# A nanobody interface with a TetR-family regulator

The target was a TetR-family transcriptional regulator from Actinomycetes, possibly represented by a single domain.

Target sequence: MTATPPRRHDPDRRDRLVDVTVDVIAEHGLAGLTARRIATAADVPLGSVTYHFAGLDDLVRAAFTRHAERMAEVFRAHFAGVTDRASMLDAATDFVLQGHGASNREWAIAYELYLAAMRDPALRQITEAWMRSSRDTLQRVLEPELARALDGVMEGLTMHATLTTAPPTREETRTVLARVLDVQP

The binder was a nanobody of 122 residues, numbered here sequentially rather than by an antibody scheme.

Starting design: QVQLQESGGGLVQPGGSLTLSCAASGYTFNGDIMGWFRQAPGKENEGVAAIVTDDGSATYADSVKGRFTISRDNAKDTVYLRMNSLKPEDTAIYYCASYDEEDPVLDMTIYWGQGTQVTVSS

Predicted starting complex, target first:
């Protein structure tokens, strides 16, 4: 902060480092997030990574915040057209199915955040904001208790599907969600 | 077990030179980064220079480029900061630091020296 860097270059530098950190977490996990990998991915000298941040935990917090906000935006957009329980069933089923697969980058990053947030209250604020956002989205159509139930079941189904080599079919997924919503599959 | 000891600080006139030393005890691993940070009165800590211990590559803050040189002597487990063309704004406590660039960011341990005072005044 005592240096006087060129003003026209500074706003983009932090933003790029945050995006790079998200990418490194996606590829290597939080356990593989190292100064060397950040520097390589950002195409900056290795020693400069710590120079640009008062603490690398700030960078991690910014990366998780950005990712959670992006996921919340995708969630809101996906459910924007839902008007009743039948269209909710369709949308929820589609949402769970698009989260399937061993290469689901977005959920892998989210699970890294979940584990970190269990031990770090500052990161927990991020997960709490995300949970509030997803429930608020569903509550446009559903009563609060049902929105909470559906949110939890969708997440559980998605998590199970990322952990198996034989994910459930669309029909199996739809059947579970229909029971939560008390509607016909 | 890594311990760092700085030396070489002192009082110097503007335009003068100093060389700081940082002696490491306890074996440092290949791939570690050693660097110099400084804190001026009333200011935040800032990075000055860093060197990758296994290949000798160095990085510098813009404020010191062309004036400061970081180097490593593997035989002595010592890192040096040669400071030329010193200015009053270089006045600070200088700290040596070491960390492993392969440590996970959230579990990284940074080892710090005790600091050595550099004062540049006429």
């Amino acid at each position: 902060m005592t240096a006087t860097p060129p003003r026209r270059h500074d706003p983009d530098r932090r933003d790029r480092l945050v995006d790079v950190t998200v990418d490194v977490i996606a590829e290597h996990g939080l356990a593989g997030l190292t100064a060397r990998r950040i520097a390589t991915a950002a195409d900056v000298p290795l020693g400069s990574v710590t120079y640009h941040f008062a603490g690398l935990d700030d960078l991690v917090r910014a990366a998780f915040t950005r990712h959670a906000e992006r996921m919340a935006e995708v969630f809101r957009a996906h459910f924007a057209g839902v008007t009743d329980r039948a269209s909710m069933l369709d949308a929820a089923t589609d949402f769970v199915l698009q989260g399937h697969g061993a290469s689901n980058r977005e959920w892998a990053i989210a699970y890294e955040l979940y584990l970190a947030a269990m031990r770090d209250p500052a990161l927990r604020q991020i997960t709490e904001a995300w949970m509030r956002s997803s429930r608020d989205t569903l509550q446009r159509v559903l009563e609060p208790e049902l929105a909470r139930a559906l949110d939890g079941v969708m997440e559980g189904l998605t998590m199970h599907a990322t952990l198996t080599t034989a994910p459930p079919t669309r029909e199996e997924t739809r059947t579970v969600l229909a029971r939560v919503l008390d509607v016909q599959p | 077990q890594v311990q760092l000891q700085e030396s070489g600080g002192g009082l110097v006139q503007p335009g003068g030179s100093l060389t700081l030393s940082c002696a490491a005890s306890g074996y440092t691993f290949n791939g570690d980064i050693m660097g110099w940070f400084r804190q001026a009165p009333g200011k935040e800590n800032e990075g000055v220079a860093a060197i990758v211990t296994d290949d000798g590559s160095a990085t510098y803050a813009d404020s010191v480029k062309g004036r400061f040189t970081i180097s490593r002597d593997n035989a002595k487990d010592t890192v040096y900061l040669r400071m030329n063309s010193l200015k009053p704004e270089d006045t600070a406590i200088y700290y040596c630091a070491s960390y492993d660039e392969e440590d996970p960011v959230l579990d990284m341990t940074i080892y710090w020296g005790q600091g050595t005072q550099v004062t540049v005044s006429s």

The site lay in the target's N-terminal region, on helices and loops running roughly from L30 to V60. All structures and effects described here came from a prediction model and may not reflect real binding.

At the outset, the binder's CDR3 made most of the contacts. Y99 hydrogen-bonded to target T50, E101 and E102 formed salt bridges with target R36, and V105, L106 and M108 met a nonpolar patch including target L30, L33, L56 and V60. From CDR1 and CDR2, I33 and V52 flanked target L46. Each step mutated the working design, meaning the best so far, and was judged against it.

## The surface around target L46 and the nonpolar patch

The first step, A50->V/V52->N, was predicted to be neutral. In CDR2, V50 only grazed target G47 and T50, while the polar N52 left target L46 for a faint contact with R36. Binder Y99 and I110 newly reached target F53, which may have compensated. The starting design was retained.

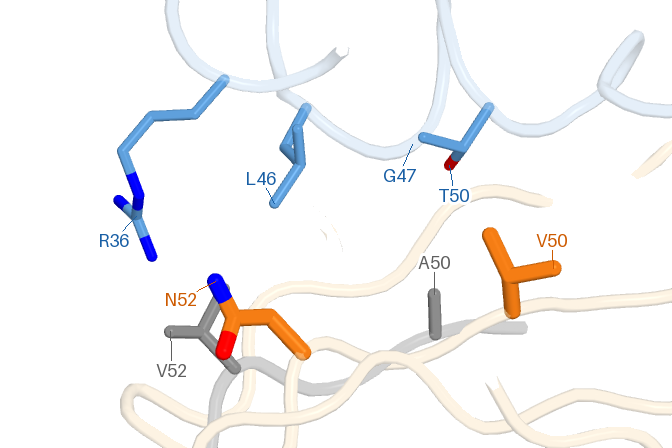
A50->V/V52->N near target R36, L46, G47 and T50, with old side chains in gray, new ones in orange and target residues in blue. Only one of the repeated predictions is pictured each time, with dashes for its possible hydrogen bonds; a bond that most other predictions lack is treated as absent in the text.

With I33->F/P104->D, predicted binding deteriorated. Binder I33 had rested against target L46 and P104 against target A31, but the variant could not be placed reliably. Either added bulk or a charge beside a nonpolar surface might have been responsible.

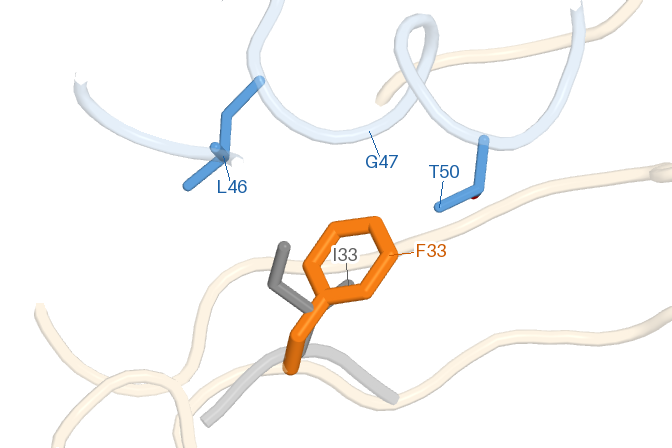
I33->F overlaid on the earlier pose, with target L46, G47 and T50.

T59->H/V105->F was a loss for predicted binding. Binder T59 had lain over target G47 and S48, and V105 among target L33, T34 and L56. Both replacements introduced rings that may have been hard to accommodate, although no dependable complex emerged to show this.

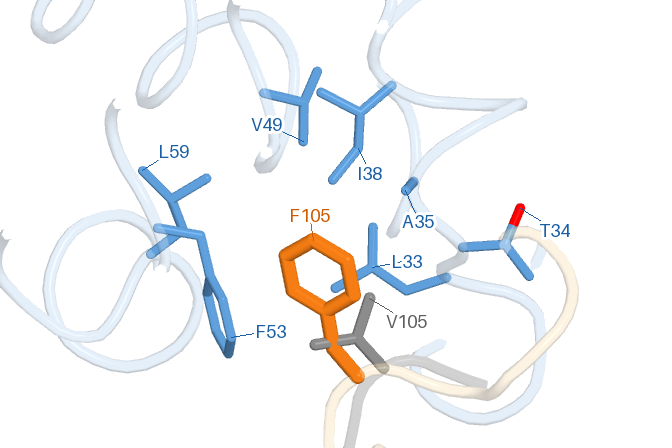
V105->F among target L33, T34, A35, I38, V49, F53 and L59.

Following I33->K/L106->R, modelled binding was reduced. The original side chains had covered target L46 and target L30, D57 and V60, respectively. The variant's position was uncertain, but both mutations put charge on largely hydrophobic surfaces, a cost that nearby D57 apparently did not offset.

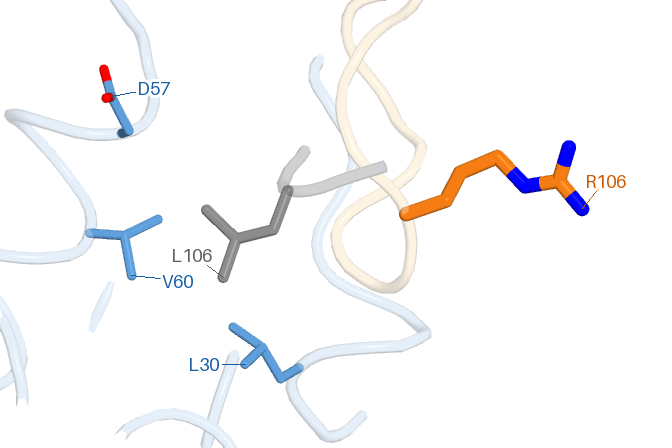
L106->R overlaid on the earlier pose, with target L30, D57 and V60.

D103->S/V105->D appeared in the model to impair binding, leaving no well-defined complex. Binder D103 had only brushed target L33 and T34, whereas V105 had sat against both and against L56. Placing a carboxylate among leucines seemed the likelier cause, since it would shed water without gaining a partner.

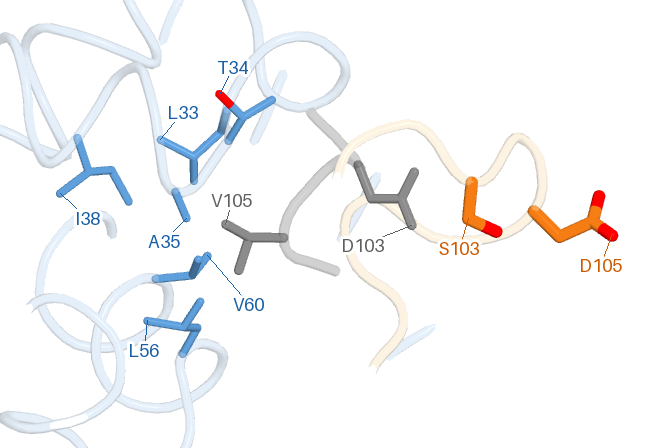
D103->S/V105->D overlaid on the earlier pose, with target L33, T34, A35, I38, L56 and V60.

## CDR3 along target A31 to R36

For E102->R/P104->S, the prediction was essentially no change in affinity. Binder R102 gave up the salt bridge to target R36 and just touched T34, while S104 stayed against target A31 and hydrogen-bonded to its backbone. Together with new contacts to target A35, T50 and Y51, that bond may have balanced the loss. The starting design again stood.

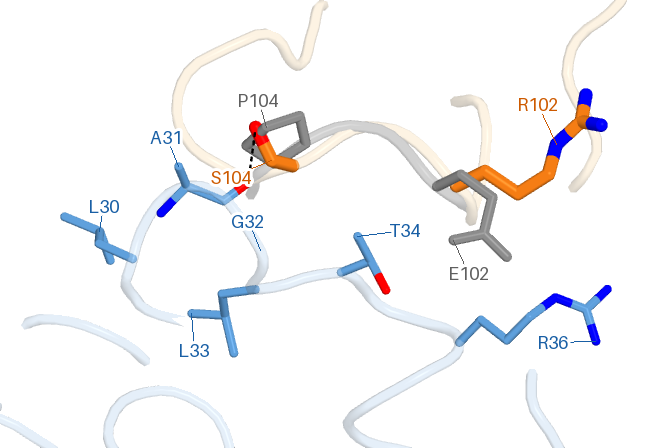
E102->R/P104->S beside target L30, A31, G32, L33, T34 and R36.

The computed verdict on E101->P/V105->I was a large gain. Binder P101 lost glutamate's salt bridge but kept the backbone hydrogen bonds to target A35 and R36 and the contact with L46. I105 preserved valine's contacts, including the backbone bond to target L33, and extended to V60. Framework residues Y60 and D62 also gained hydrogen bonds to target Y51 and R8.

Proline may have stiffened the loop in its bound shape while isoleucine filled the patch more completely, but their contributions were not separated. This variant became the working design.

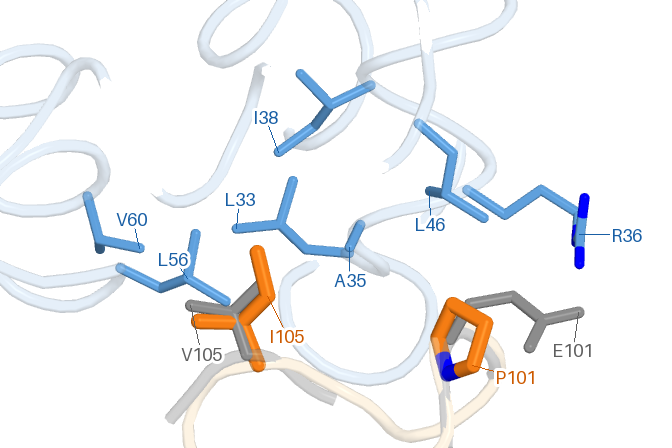
E101->P/V105->I with target L33, A35, R36, I38, L46, L56 and V60.

With P101->T/L106->K, predicted binding fell below that of the new working design. Binder T101 had a hydrogen bond to target R36 in place of the paired backbone bonds, and K106 shifted from target V60 toward A31 while still touching L30. Both new framework bonds disappeared, suggesting that the binder had settled differently.

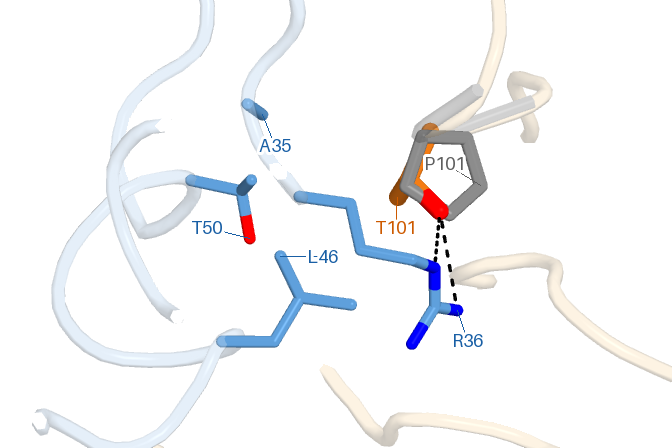
P101->T with target A35, R36, L46 and T50.

E102->N/P104->Y was also a predicted loss. The uncharged N102 offered target R36 a hydrogen bond instead of a salt bridge, and the bulky Y104 lay against target G32 and T34 instead of A31. Binder L106 lost target V60 and D62 lost target R8, so the disturbance extended beyond the mutated residues.

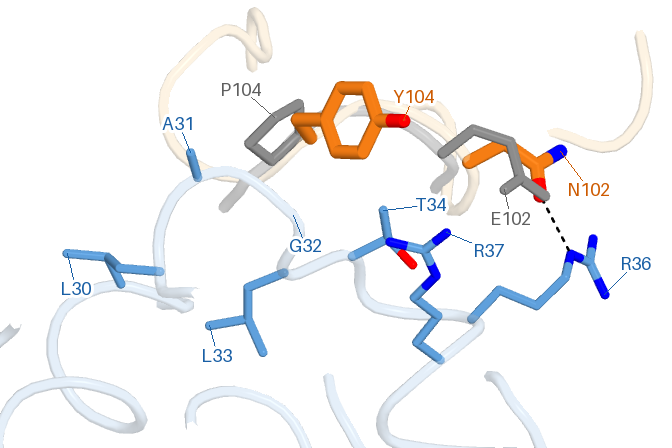
E102->N/P104->Y beside target L30, A31, G32, L33, T34, R36 and R37.

## The CDR3 positions facing target A35, T50 and L56

Following G31->L/Y99->R, modelled binding was sharply reduced, and the binder had no reliable placement. G31, in CDR1, had made no persistent target contact, whereas Y99 had lain against target A35 and hydrogen-bonded to T50. Arginine was probably a poor substitute for that ring, though losing glycine could also have reshaped CDR1.

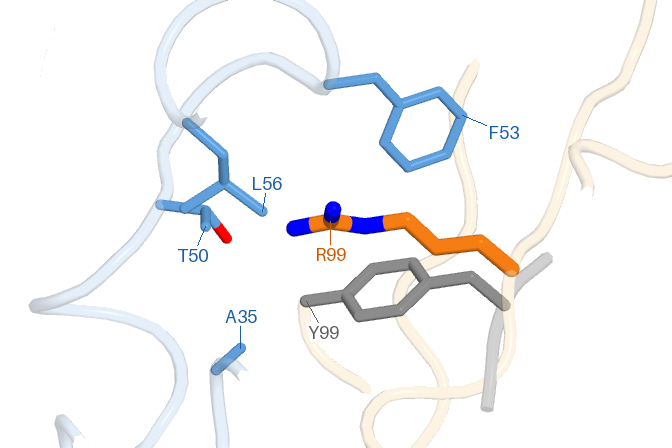
Y99->R with target A35, T50, F53 and L56.

P101->I/D103->G appeared in the model to weaken binding. Binder I101 touched target A35, R36 and L46 but lacked proline's backbone hydrogen bonds, while G103 remained as peripheral as aspartate had been. The framework bonds were lost again. Hydrophobic contact at 101 seemed insufficient, although glycine may also have loosened the loop.

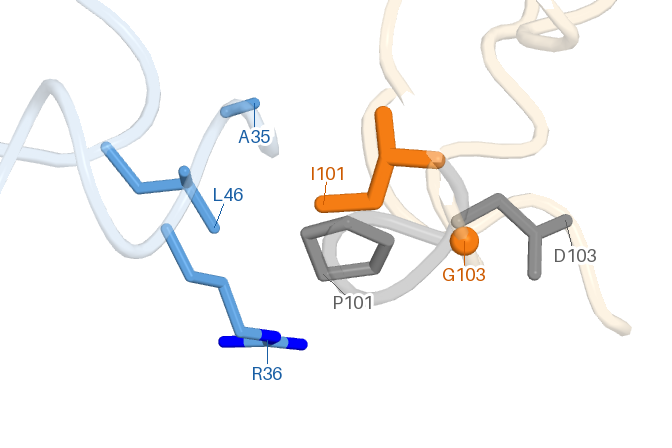
P101->I/D103->G near target A35, R36 and L46.

For Y99->R/D103->N, the prediction was a large loss of affinity, with no trustworthy arrangement of the two proteins. The mutation at 103 was conservative and affected a residue that merely skimmed target L33 and T34. This second setback with R99 pointed to tyrosine's fit against target A35 and T50 as important.

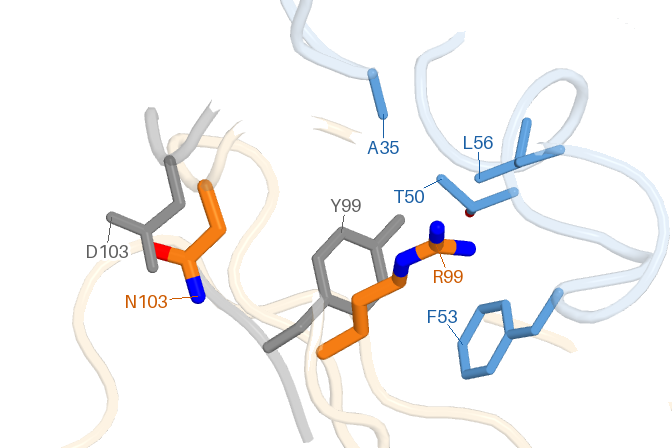
Y99->R/D103->N near target A35, T50, F53 and L56.

The computed verdict on P101->A/I105->F was a large loss. Binder A101 kept the backbone bond to target R36 but lost the one to A35. F105 retained its backbone bond to target L33 and reached A35 and I38 at the expense of V60, while binder P104 came away from target A31. The ring touched more residues, but may have displaced the loop in doing so.

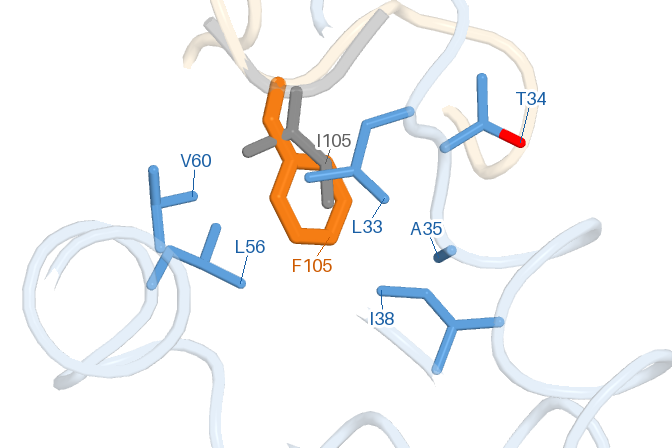
I105->F among target L33, T34, A35, I38, L56 and V60.

With Y99->V/I105->K, predicted binding deteriorated severely and no credible complex was obtained. Valine could not supply tyrosine's side-chain hydrogen bond to target T50, and lysine brought charge to a position surrounded by target L33, L56 and V60. Either change could have accounted for the result.

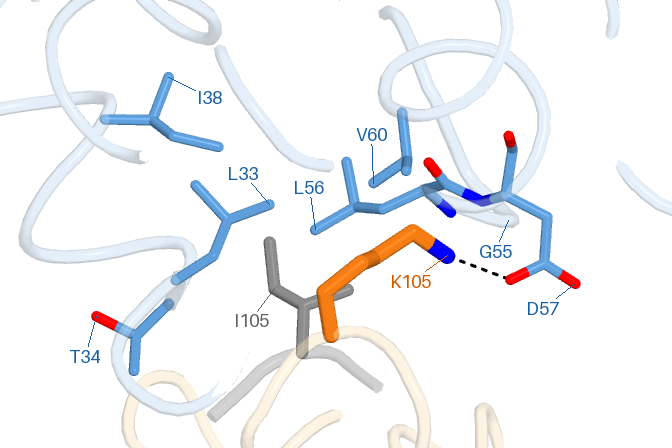
I105->K with target L33, T34, I38, G55, L56, D57 and V60.

## CDR2 and the surfaces near target P45 and R36

D54->S/S57->E was a gain for predicted binding. Neither CDR2 position had held a steady target contact, and S54 still had none. The longer E57, however, reached target P45 and hydrogen-bonded to the backbone of L46. This extension of the interface was the most visible explanation, and both mutations entered the working design.

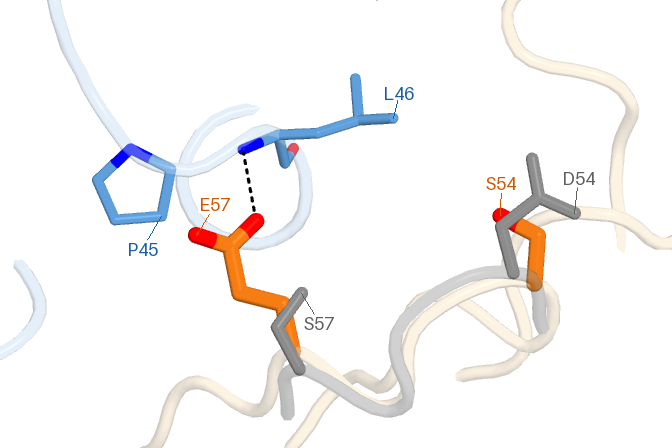
D54->S/S57->E near target P45 and L46.

Following T59->M/P101->Y, modelled binding dropped steeply and the binder's orientation became uncertain. T59 had lain against target G47, and P101 had held the backbone bonds to target A35 and R36. Both sat close to the target's main chain, where there may have been little room for larger residues.

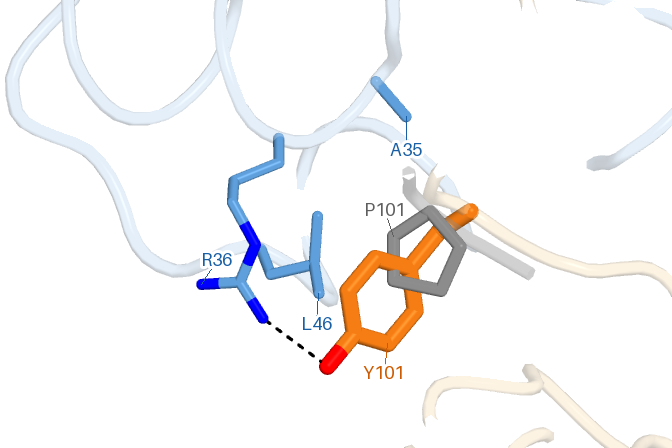
P101->Y with target A35, R36 and L46.

E102->D/D103->E appeared in the model to enhance binding. The shorter D102 kept the salt bridge to target R36, and E103 made the same glancing contact with target L33 and T34 as its predecessor. The contacts therefore did not explain the gain. Both mutations were carried forward.

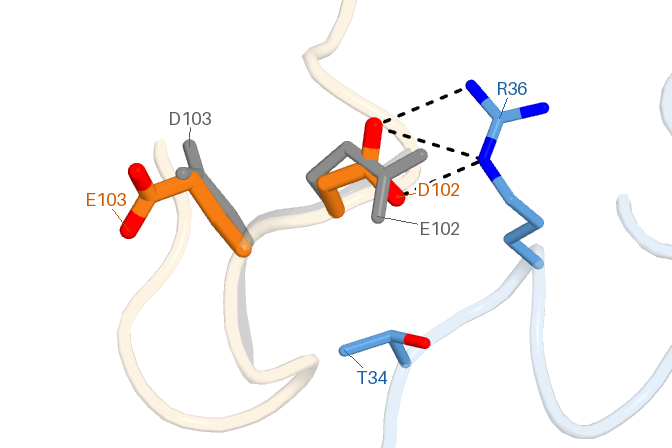
E102->D/D103->E beside target T34 and R36.

For A50->L/E57->F, the prediction was a loss of affinity. Binder L50 met target Y51 instead of G47, while F57 kept the contact with target P45. Binder I110 gained target F53, but F37, T59 and M108 lost target T50, P45 and L56, respectively. The added bulk may have shifted the binder, and the working design was left unchanged.

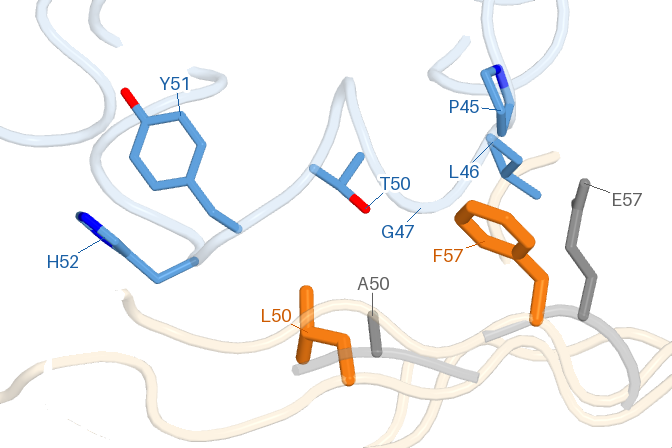
A50->L/E57->F with target P45, L46, G47, T50, Y51 and H52.

## What the target asked of a binder

The best design overall carried D54->S/S57->E/E101->P/E102->D/D103->E/V105->I. It was predicted to bind far better than the starting design, although its modelled interface was only moderately certain.

Final design: QVQLQESGGGLVQPGGSLTLSCAASGYTFNGDIMGWFRQAPGKENEGVAAIVTSDGEATYADSVKGRFTISRDNAKDTVYLRMNSLKPEDTAIYYCASYDPDEPILDMTIYWGQGTQVTVSS

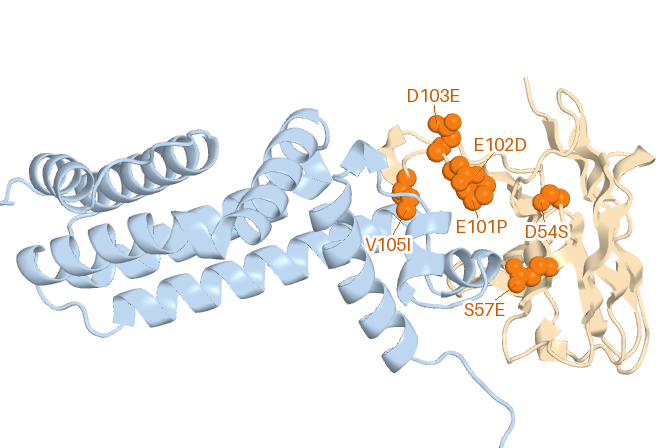
The whole final complex, with the target in pale blue, the binder in pale orange and side chains that differ from the start as orange spheres.

The predictions favored an interface carried by CDR3. They preferred tyrosine at 99, against target A35, T50 and L56, and proline at 101, with backbone bonds to target A35 and R36. Aliphatic residues suited the nonpolar patch, with isoleucine at 105 and leucine at 106 sharing target V60 and M108 covering target L56. An acid at 102 complemented target R36, although one variant lost that salt bridge without a net predicted cost. Position 104 tolerated the compact proline or serine beside target A31.

Around this core, the models favored nonpolar I33 against target L46, small residues at 50 and 59 over target G47, and glutamate at 57 reaching target P45. Framework F37, Y60 and D62 added contacts with target T50, Y51 and R7.

The predictions argued against charge at 33, 105 or 106, aromatic bulk at 105, and replacement of Y99 or P101. Because every mutation was tested with a partner, these preferences remained inferences from paired changes.